# Swapping side chains on a minibinder for heat shock protein 15

The target is heat shock protein 15 from Pseudomonadota, a bacterial RNA-binding protein.

Target sequence: MAKAETESQENQRLDKWLWAARFYKTRSLAVEAINGGKVHANGQRAKPSRTIRPGDQLAISLPPYEYVIDVLGLQKQRRPASEAQLLYQETPESREKRELLREQIKNEPLGFRDQKGRPSKRDRRHIIKFTRGD

The starting design is a 78-residue minibinder with four helices: QEEEDDDWDKLTEDDVQDWMAQIYDLLDIGLSGLAAEYLFDMGEELIKHAPGDPELMAEARRMFWRGWDEIEARLAAQ

The site includes a basic stretch of the target from K16 to L29, a loop at P63 and P64, a helix bearing R102 and I105, and a tail running from D114 to a helix around F130. Every structure and binding effect here is computed, not measured in a laboratory.

Each step makes swaps in the binder and compares the result with the working design, the best version so far.

## Step 1: D25E/E45Q

Q: Compared with the working design, does D25E/E45Q improve predicted binding?

A: No, it is on a par, so neither swap is kept. In helix 2, D25 only grazes target R102, while the longer glutamate forms a salt bridge with it. In helix 3, Q45 preserves E45's hydrogen bond to target T26 and contact with target L29, suggesting that these need no charge.

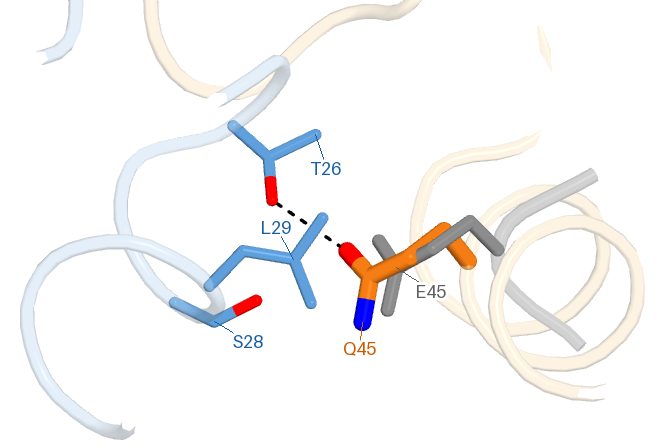
E45Q near target T26, S28 and L29, with the old side chain gray, the new one orange and target residues blue. Throughout, dashed lines are the polar contacts of just the one model drawn; a bond that most other predictions lack is treated as absent in the text.

## Step 2: Y38L/F40S

Q: What is the expected effect of Y38L/F40S on binding?

A: It is expected to diminish binding, and the pair is dropped. In helix 3, leucine cannot replace Y38's hydrogen bond to the backbone of target P63. F40 lies against target D123 and I127; serine keeps D123 and hydrogen-bonds to target H126, but leaves I127. New contacts with target K116 and P119 apparently do not compensate.

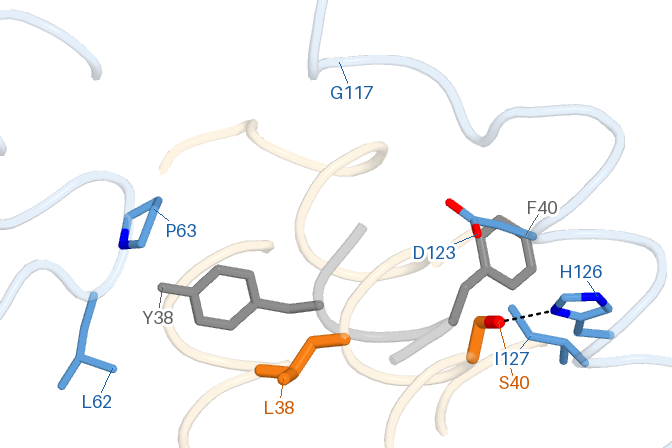
F40S and Y38L with target L62, P63, G117, D123, H126 and I127.

## Step 3: L31F/R61E

Q: Does the L31F/R61E variant hold the target more tightly?

A: Seemingly not; its predicted grip loosens, and it is set aside. At loop position 31, phenylalanine keeps leucine's contacts with target P64 and I105 and reaches target D114, but binder G33 loses its backbone bond to D114. In helix 4, E61 touches target F130 and T131 without R61's hydrogen bond to the F130 backbone. Either swap could be responsible.

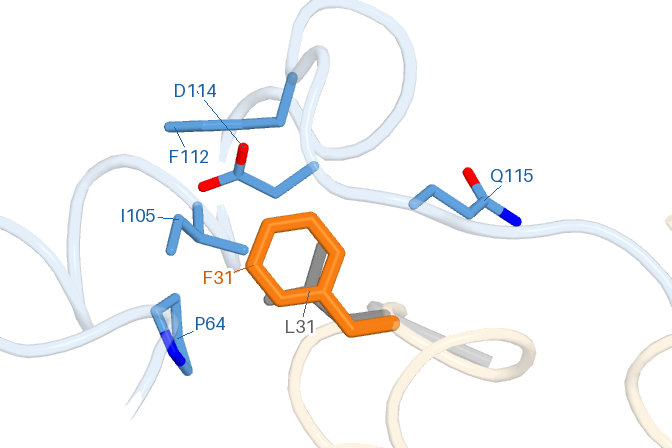
L31F beside target P64, I105, F112, D114 and Q115.

## Step 4: G30L/S32D

Q: Is predicted binding lower or higher after G30L/S32D?

A: Much lower, so the working design stays. G30, in the loop before helix 3, brushes target D114, whereas leucine finds no steady partner. S32 has a backbone hydrogen bond to D114; aspartate merely grazes target R102. The binder shifts, and its G33 and D18 let go of target D114 and K25, respectively. The turn may need glycine's flexibility.

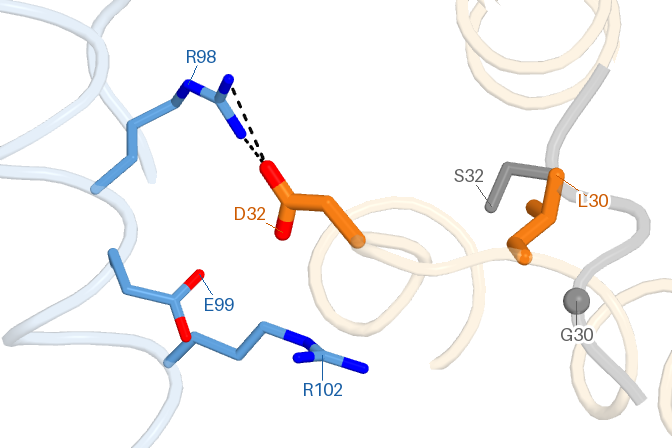
S32D and G30L near target R98, E99 and R102, with the old binder laid onto the new pose.

## Step 5: D28W/R61W

Q: Does D28W/R61W improve on the working design's predicted binding?

A: No, the two are about level, and the swaps are not kept. At position 28 in helix 2, both side chains only skim target R102. W61 gives up arginine's hydrogen bond but spreads over target I127, F130 and T131. The pose shifts, and binder L46, M57 and F64 leave F130, so gains and losses may cancel.

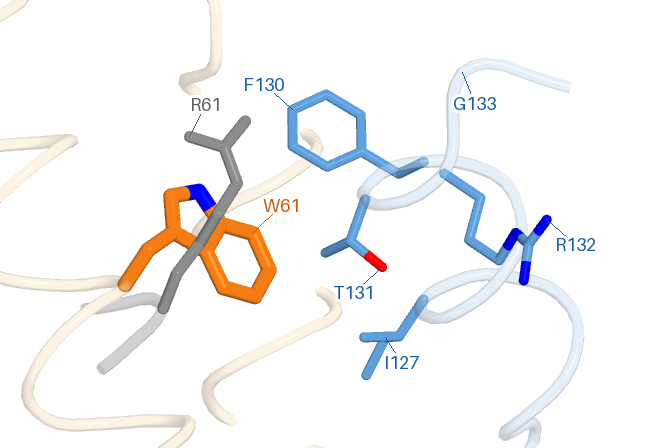
R61W with target I127, F130, T131, R132 and G133.

## Step 6: L34M/E45D

Q: How is L34M/E45D expected to affect binding?

A: It should diminish binding sharply, and the pair is discarded. In helix 3, M34 retains leucine's contacts with target P63 and P64 but loses the backbone bond to target D114. D45 still touches target L29 but no longer bonds to target T26. Since glutamine keeps that bond, reach probably matters at 45, though the two swaps' costs cannot be separated.

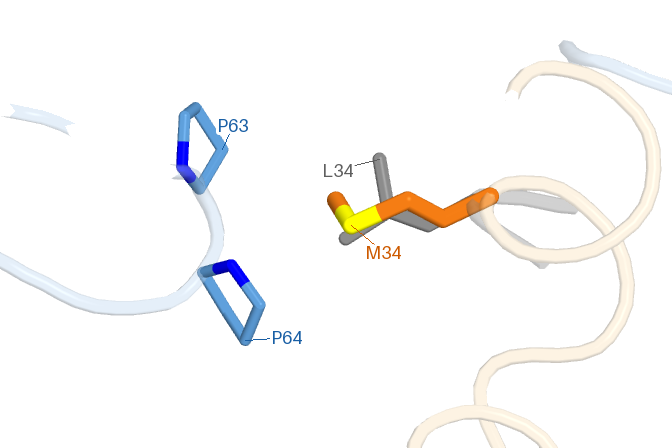
L34M beside target P63 and P64.

## Step 7: D7N/D28P

Q: Is the D7N/D28P variant predicted to grip more tightly?

A: No, far more loosely, and it is dropped. D7 in helix 1 and D28 in helix 2 only brush target W19 and R102, respectively. The variant has no reliable docked position, so its contacts cannot be read. Tryptophan is tolerated at 28, and proline's tendency to disrupt helices is a plausible, unproven cause.

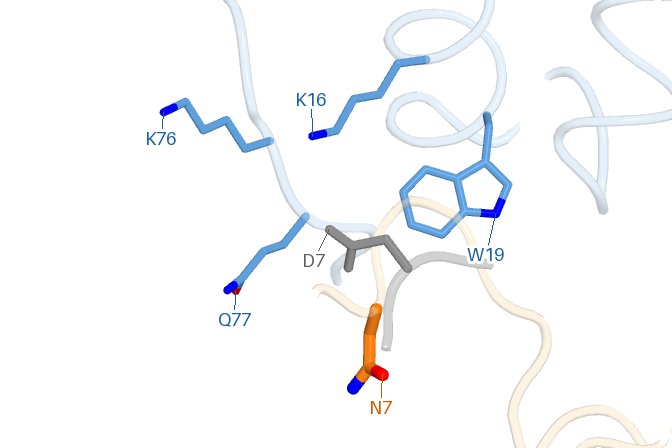
D7N with target K16, W19, K76 and Q77.

## Step 8: W8E/G43A

Q: Does W8E/G43A leave predicted binding lower or higher?

A: Higher, and this becomes the working design. In helix 1, W8 hardly meets target W19. Glutamate forms salt bridges with target K16 and R27, lies against target W19 and R27, and bonds to both through backbone atoms. An acid appears to suit this basic patch. In helix 3, G43 has no steady contact, while alanine's methyl reaches target F130. Both swaps may contribute.

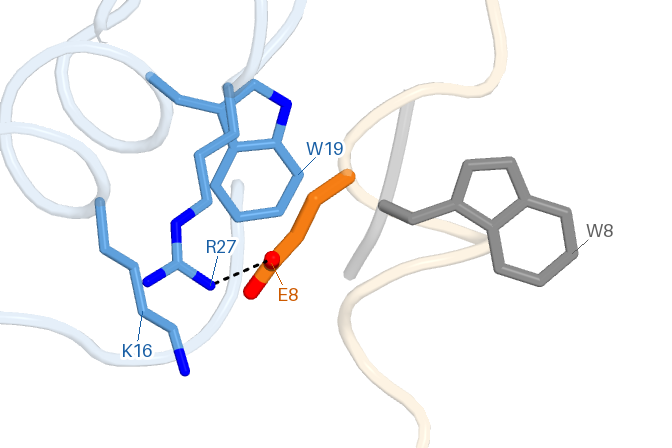
W8E among target K16, W19 and R27.

## Step 9: Q1W/D7F

Q: Against the working design, does Q1W/D7F bind better in the prediction?

A: No, binding declines, and neither swap stays. Position 1, at the chain's tip, has no steady contact either way. F7 settles against target W19 and R27, where D7 only skims W19. However, binder E8 loses its salt bridge to target K16 and its hold on target W19, suggesting that the ring displaces a more useful neighbor.

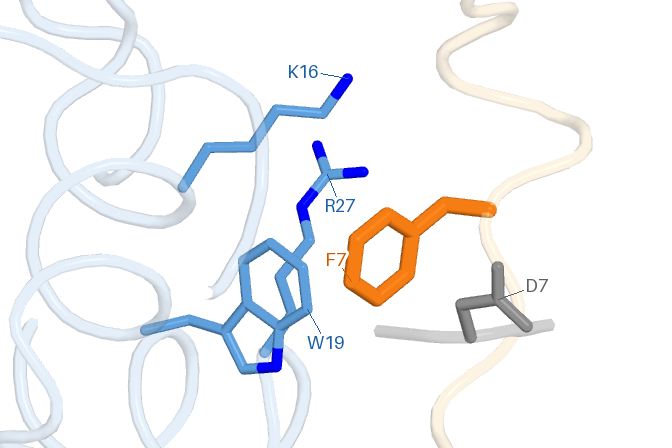
D7F near target K16, W19 and R27, with the old binder laid onto the new pose.

## Step 10: Q22D/R61Q

Q: What should we expect Q22D/R61Q to do to binding?

A: It is expected to weaken binding, so it is set aside. In helix 2, Q22 hydrogen-bonds to target K25, while aspartate forms salt bridges with target R22, K25 and R78. Q61 keeps arginine's hold on target F130 but loses target T131. The binder adopts a different pose, and the contacts alone do not explain the decline.

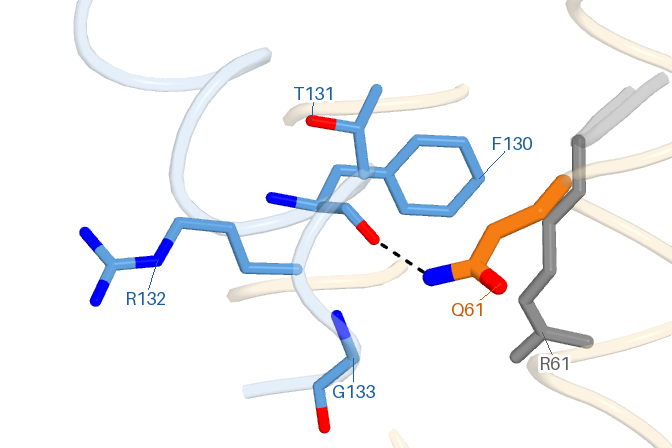
R61Q beside target F130, T131, R132 and G133.

## Step 11: L34D/W65I

Q: Does the L34D/W65I variant cling more firmly?

A: Seemingly not; its modelled grip loosens, and the pair is dropped. L34 rests on target P63, P64 and F112 and has a backbone bond to target D114. Aspartate, short and charged, only grazes P64. In helix 4, isoleucine loses W65's contact with target T131. Both swaps remove packing, which probably accounts for the result.

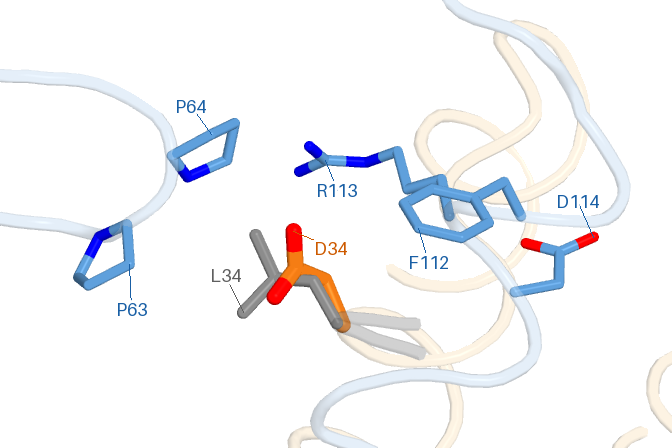
L34D with target P63, P64, F112, R113 and D114.

## Step 12: L34E/L46F

Q: Is computed binding lower or higher with L34E/L46F?

A: Far lower, and the working design stands. E34 abandons leucine's contacts with target P63, P64, F112 and D114 and touches target K116 instead. In helix 3, F46 meets target F130, as L46 does. A charge at 34 likely suits the nonpolar patch poorly, though the bulkier F46 may add to the cost.

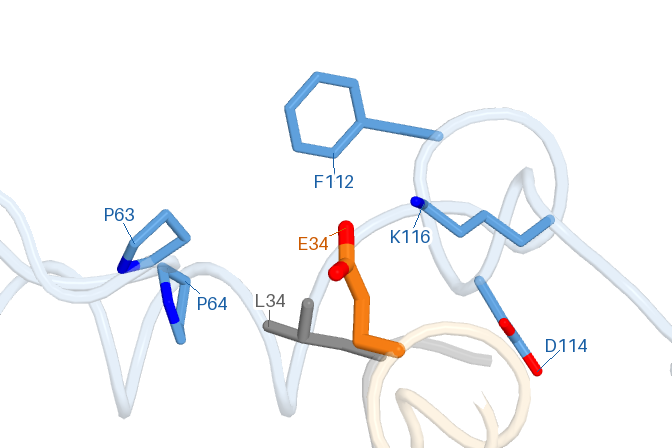
L34E near target P63, P64, F112, D114 and K116.

## Step 13: D9N/I47G

Q: Compared with the working design, does D9N/I47G improve predicted binding?

A: Yes, and both swaps are carried forward. In helix 1, N9 keeps aspartate's hydrogen bonds to target S28. In helix 3, I47 presses on target F130, while glycine only skirts target H126, K129 and F130. Elsewhere, binder D41 gains a salt bridge with target R122, and binder K48 and A60 meet target H126 and F130, respectively, although binder F64 leaves target I127. Less bulk may let the target's tail settle differently, but neither swap is tested alone.

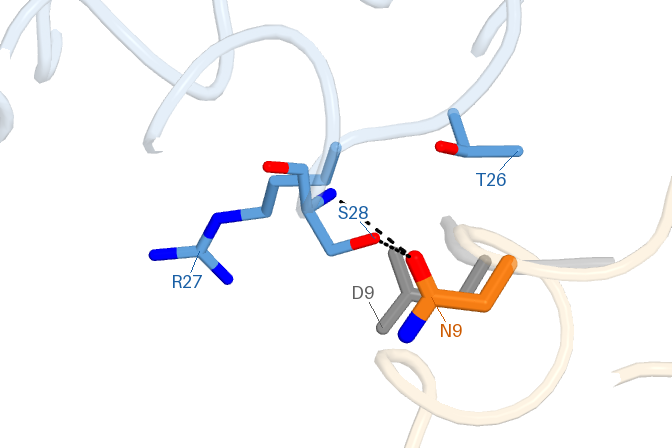
D9N beside target T26, R27 and S28.

## Step 14: G33N/F64Y

Q: What effect on binding is expected from G33N/F64Y?

A: Essentially none, so the swaps are not kept. Near the start of helix 3, N33 trades glycine's backbone bond to target D114 for contact with target K116 and a hydrogen bond to the backbone of target G117, apparently an even exchange. In helix 4, tyrosine covers target F130 and T131 just as phenylalanine does.

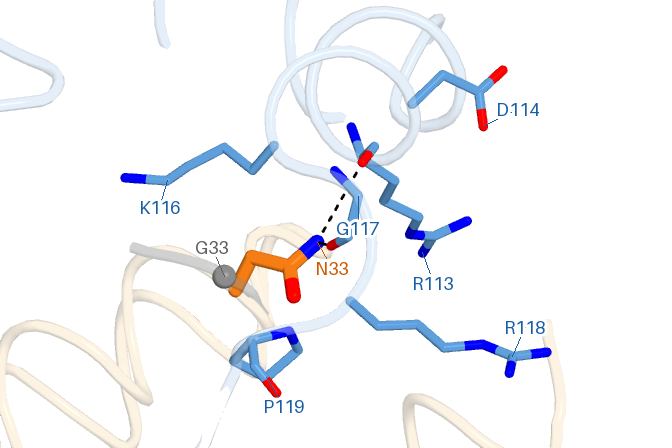
G33N with target R113, D114, K116, G117, R118 and P119.

## Step 15: L26N/E37D

Q: Does the L26N/E37D variant hold on more tightly?

A: Seemingly not; its predicted grip stays similar, and the working design is unchanged. In helix 2, N26 loosens leucine's contact with target P64, while binder Y38 gains contact with target P63. In helix 3, D37 preserves E37's salt bridge and backbone bond to target R122, so either acid seems to serve.

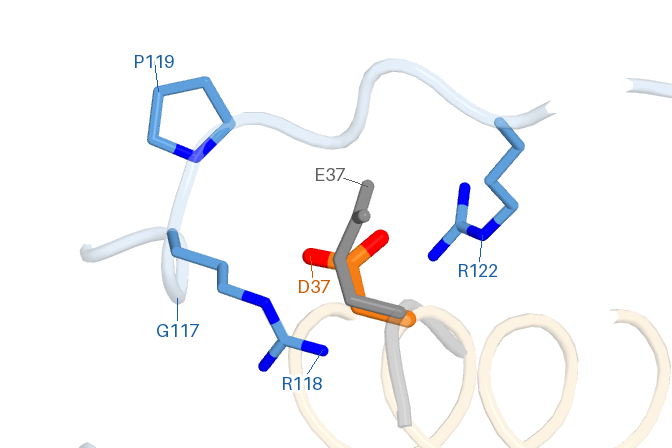
E37D near target G117, R118, P119 and R122.

## Step 16: E8K/E37R

Q: Is predicted binding lower or higher after E8K/E37R?

A: Lower, and the pair is discarded. K8 still lies against target W19 and R27 and keeps its backbone bond to R27, but forfeits the salt bridges to target K16 and R27. R37 has no steady contact where E37 holds target R122, and binder D41 loses R122 too. Both reversals bring positive charge to basic regions, the likely cause.

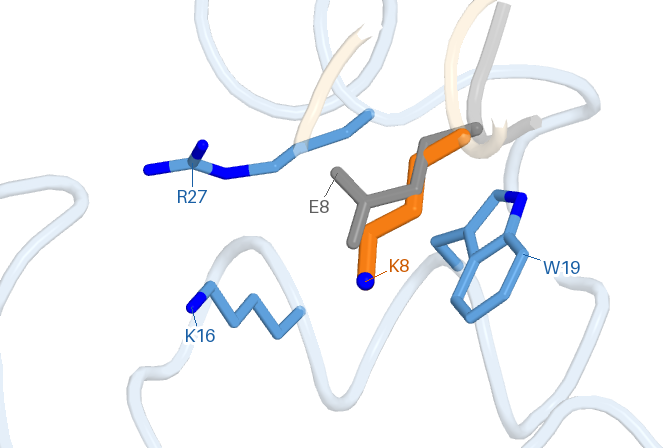
E8K among target K16, W19 and R27.

## Step 17: L11E/L31A

Q: Does L11E/L31A bind better than the working design in the prediction?

A: No, binding declines steeply, and neither swap is kept. In the loop after helix 1, L11 touches target K25 and T26; glutamate retains only T26. A31 loses leucine's contact with target P64 and hardly reaches target I105. Binder G33 and D41 also release target D114 and R122, respectively. Lost nonpolar packing in both loops may unseat neighboring contacts.

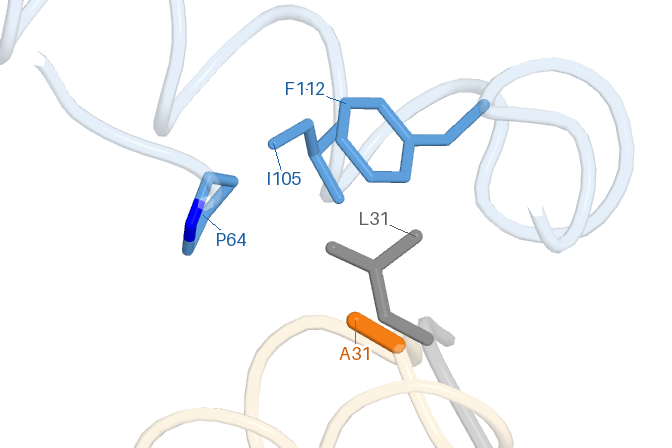
L31A beside target P64, I105 and F112.

## What this target wants

The best design overall carries W8E/D9N/G43A/I47G. It is predicted to bind better than the start, with a confidently modelled interface.

Final sequence: QEEEDDDENKLTEDDVQDWMAQIYDLLDIGLSGLAAEYLFDMAEELGKHAPGDPELMAEARRMFWRGWDEIEARLAAQ

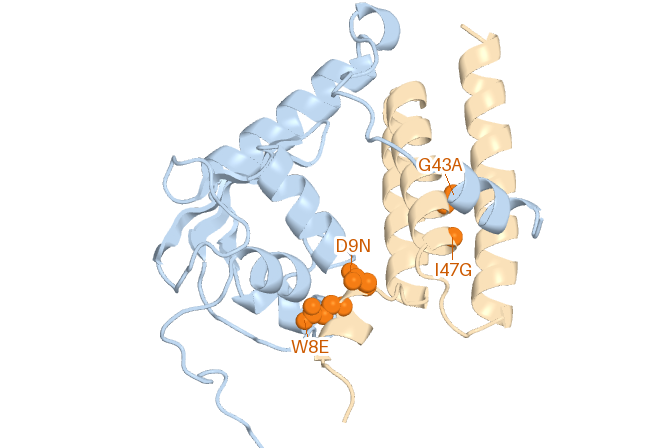
The final complex, with the target pale blue, the binder pale orange and side chains that differ from the start as orange spheres.

Because every step pairs two swaps, preferences at single positions are inferences. The predictions favor acids facing the target's basic patches: glutamate at binder position 8 for target K16 and R27, and either acid at 37, supported by binder D41, for target R122. Binder D15 and D18, never swapped, pair with the basic patch around target R22 and K25.

They also favor leucine at binder positions 11, 31 and 34, the last two against target P64, and aromatic rings at 38, 40, 64 and 65. Around target F130, small residues at binder 43 and 47 do well alongside binder L46, M57 and R61. Binder position 9 can bond to target S28 without a charge, and 45 seems to need the reach of glutamate or glutamine for target T26.

The predictions disfavor positive charge at binder 8 and 37, acids at 34, a ring at 7, proline at 28, and reworking the turn at 30 to 32. Extra salt bridges alone do not guarantee better predicted binding, especially when the pose changes.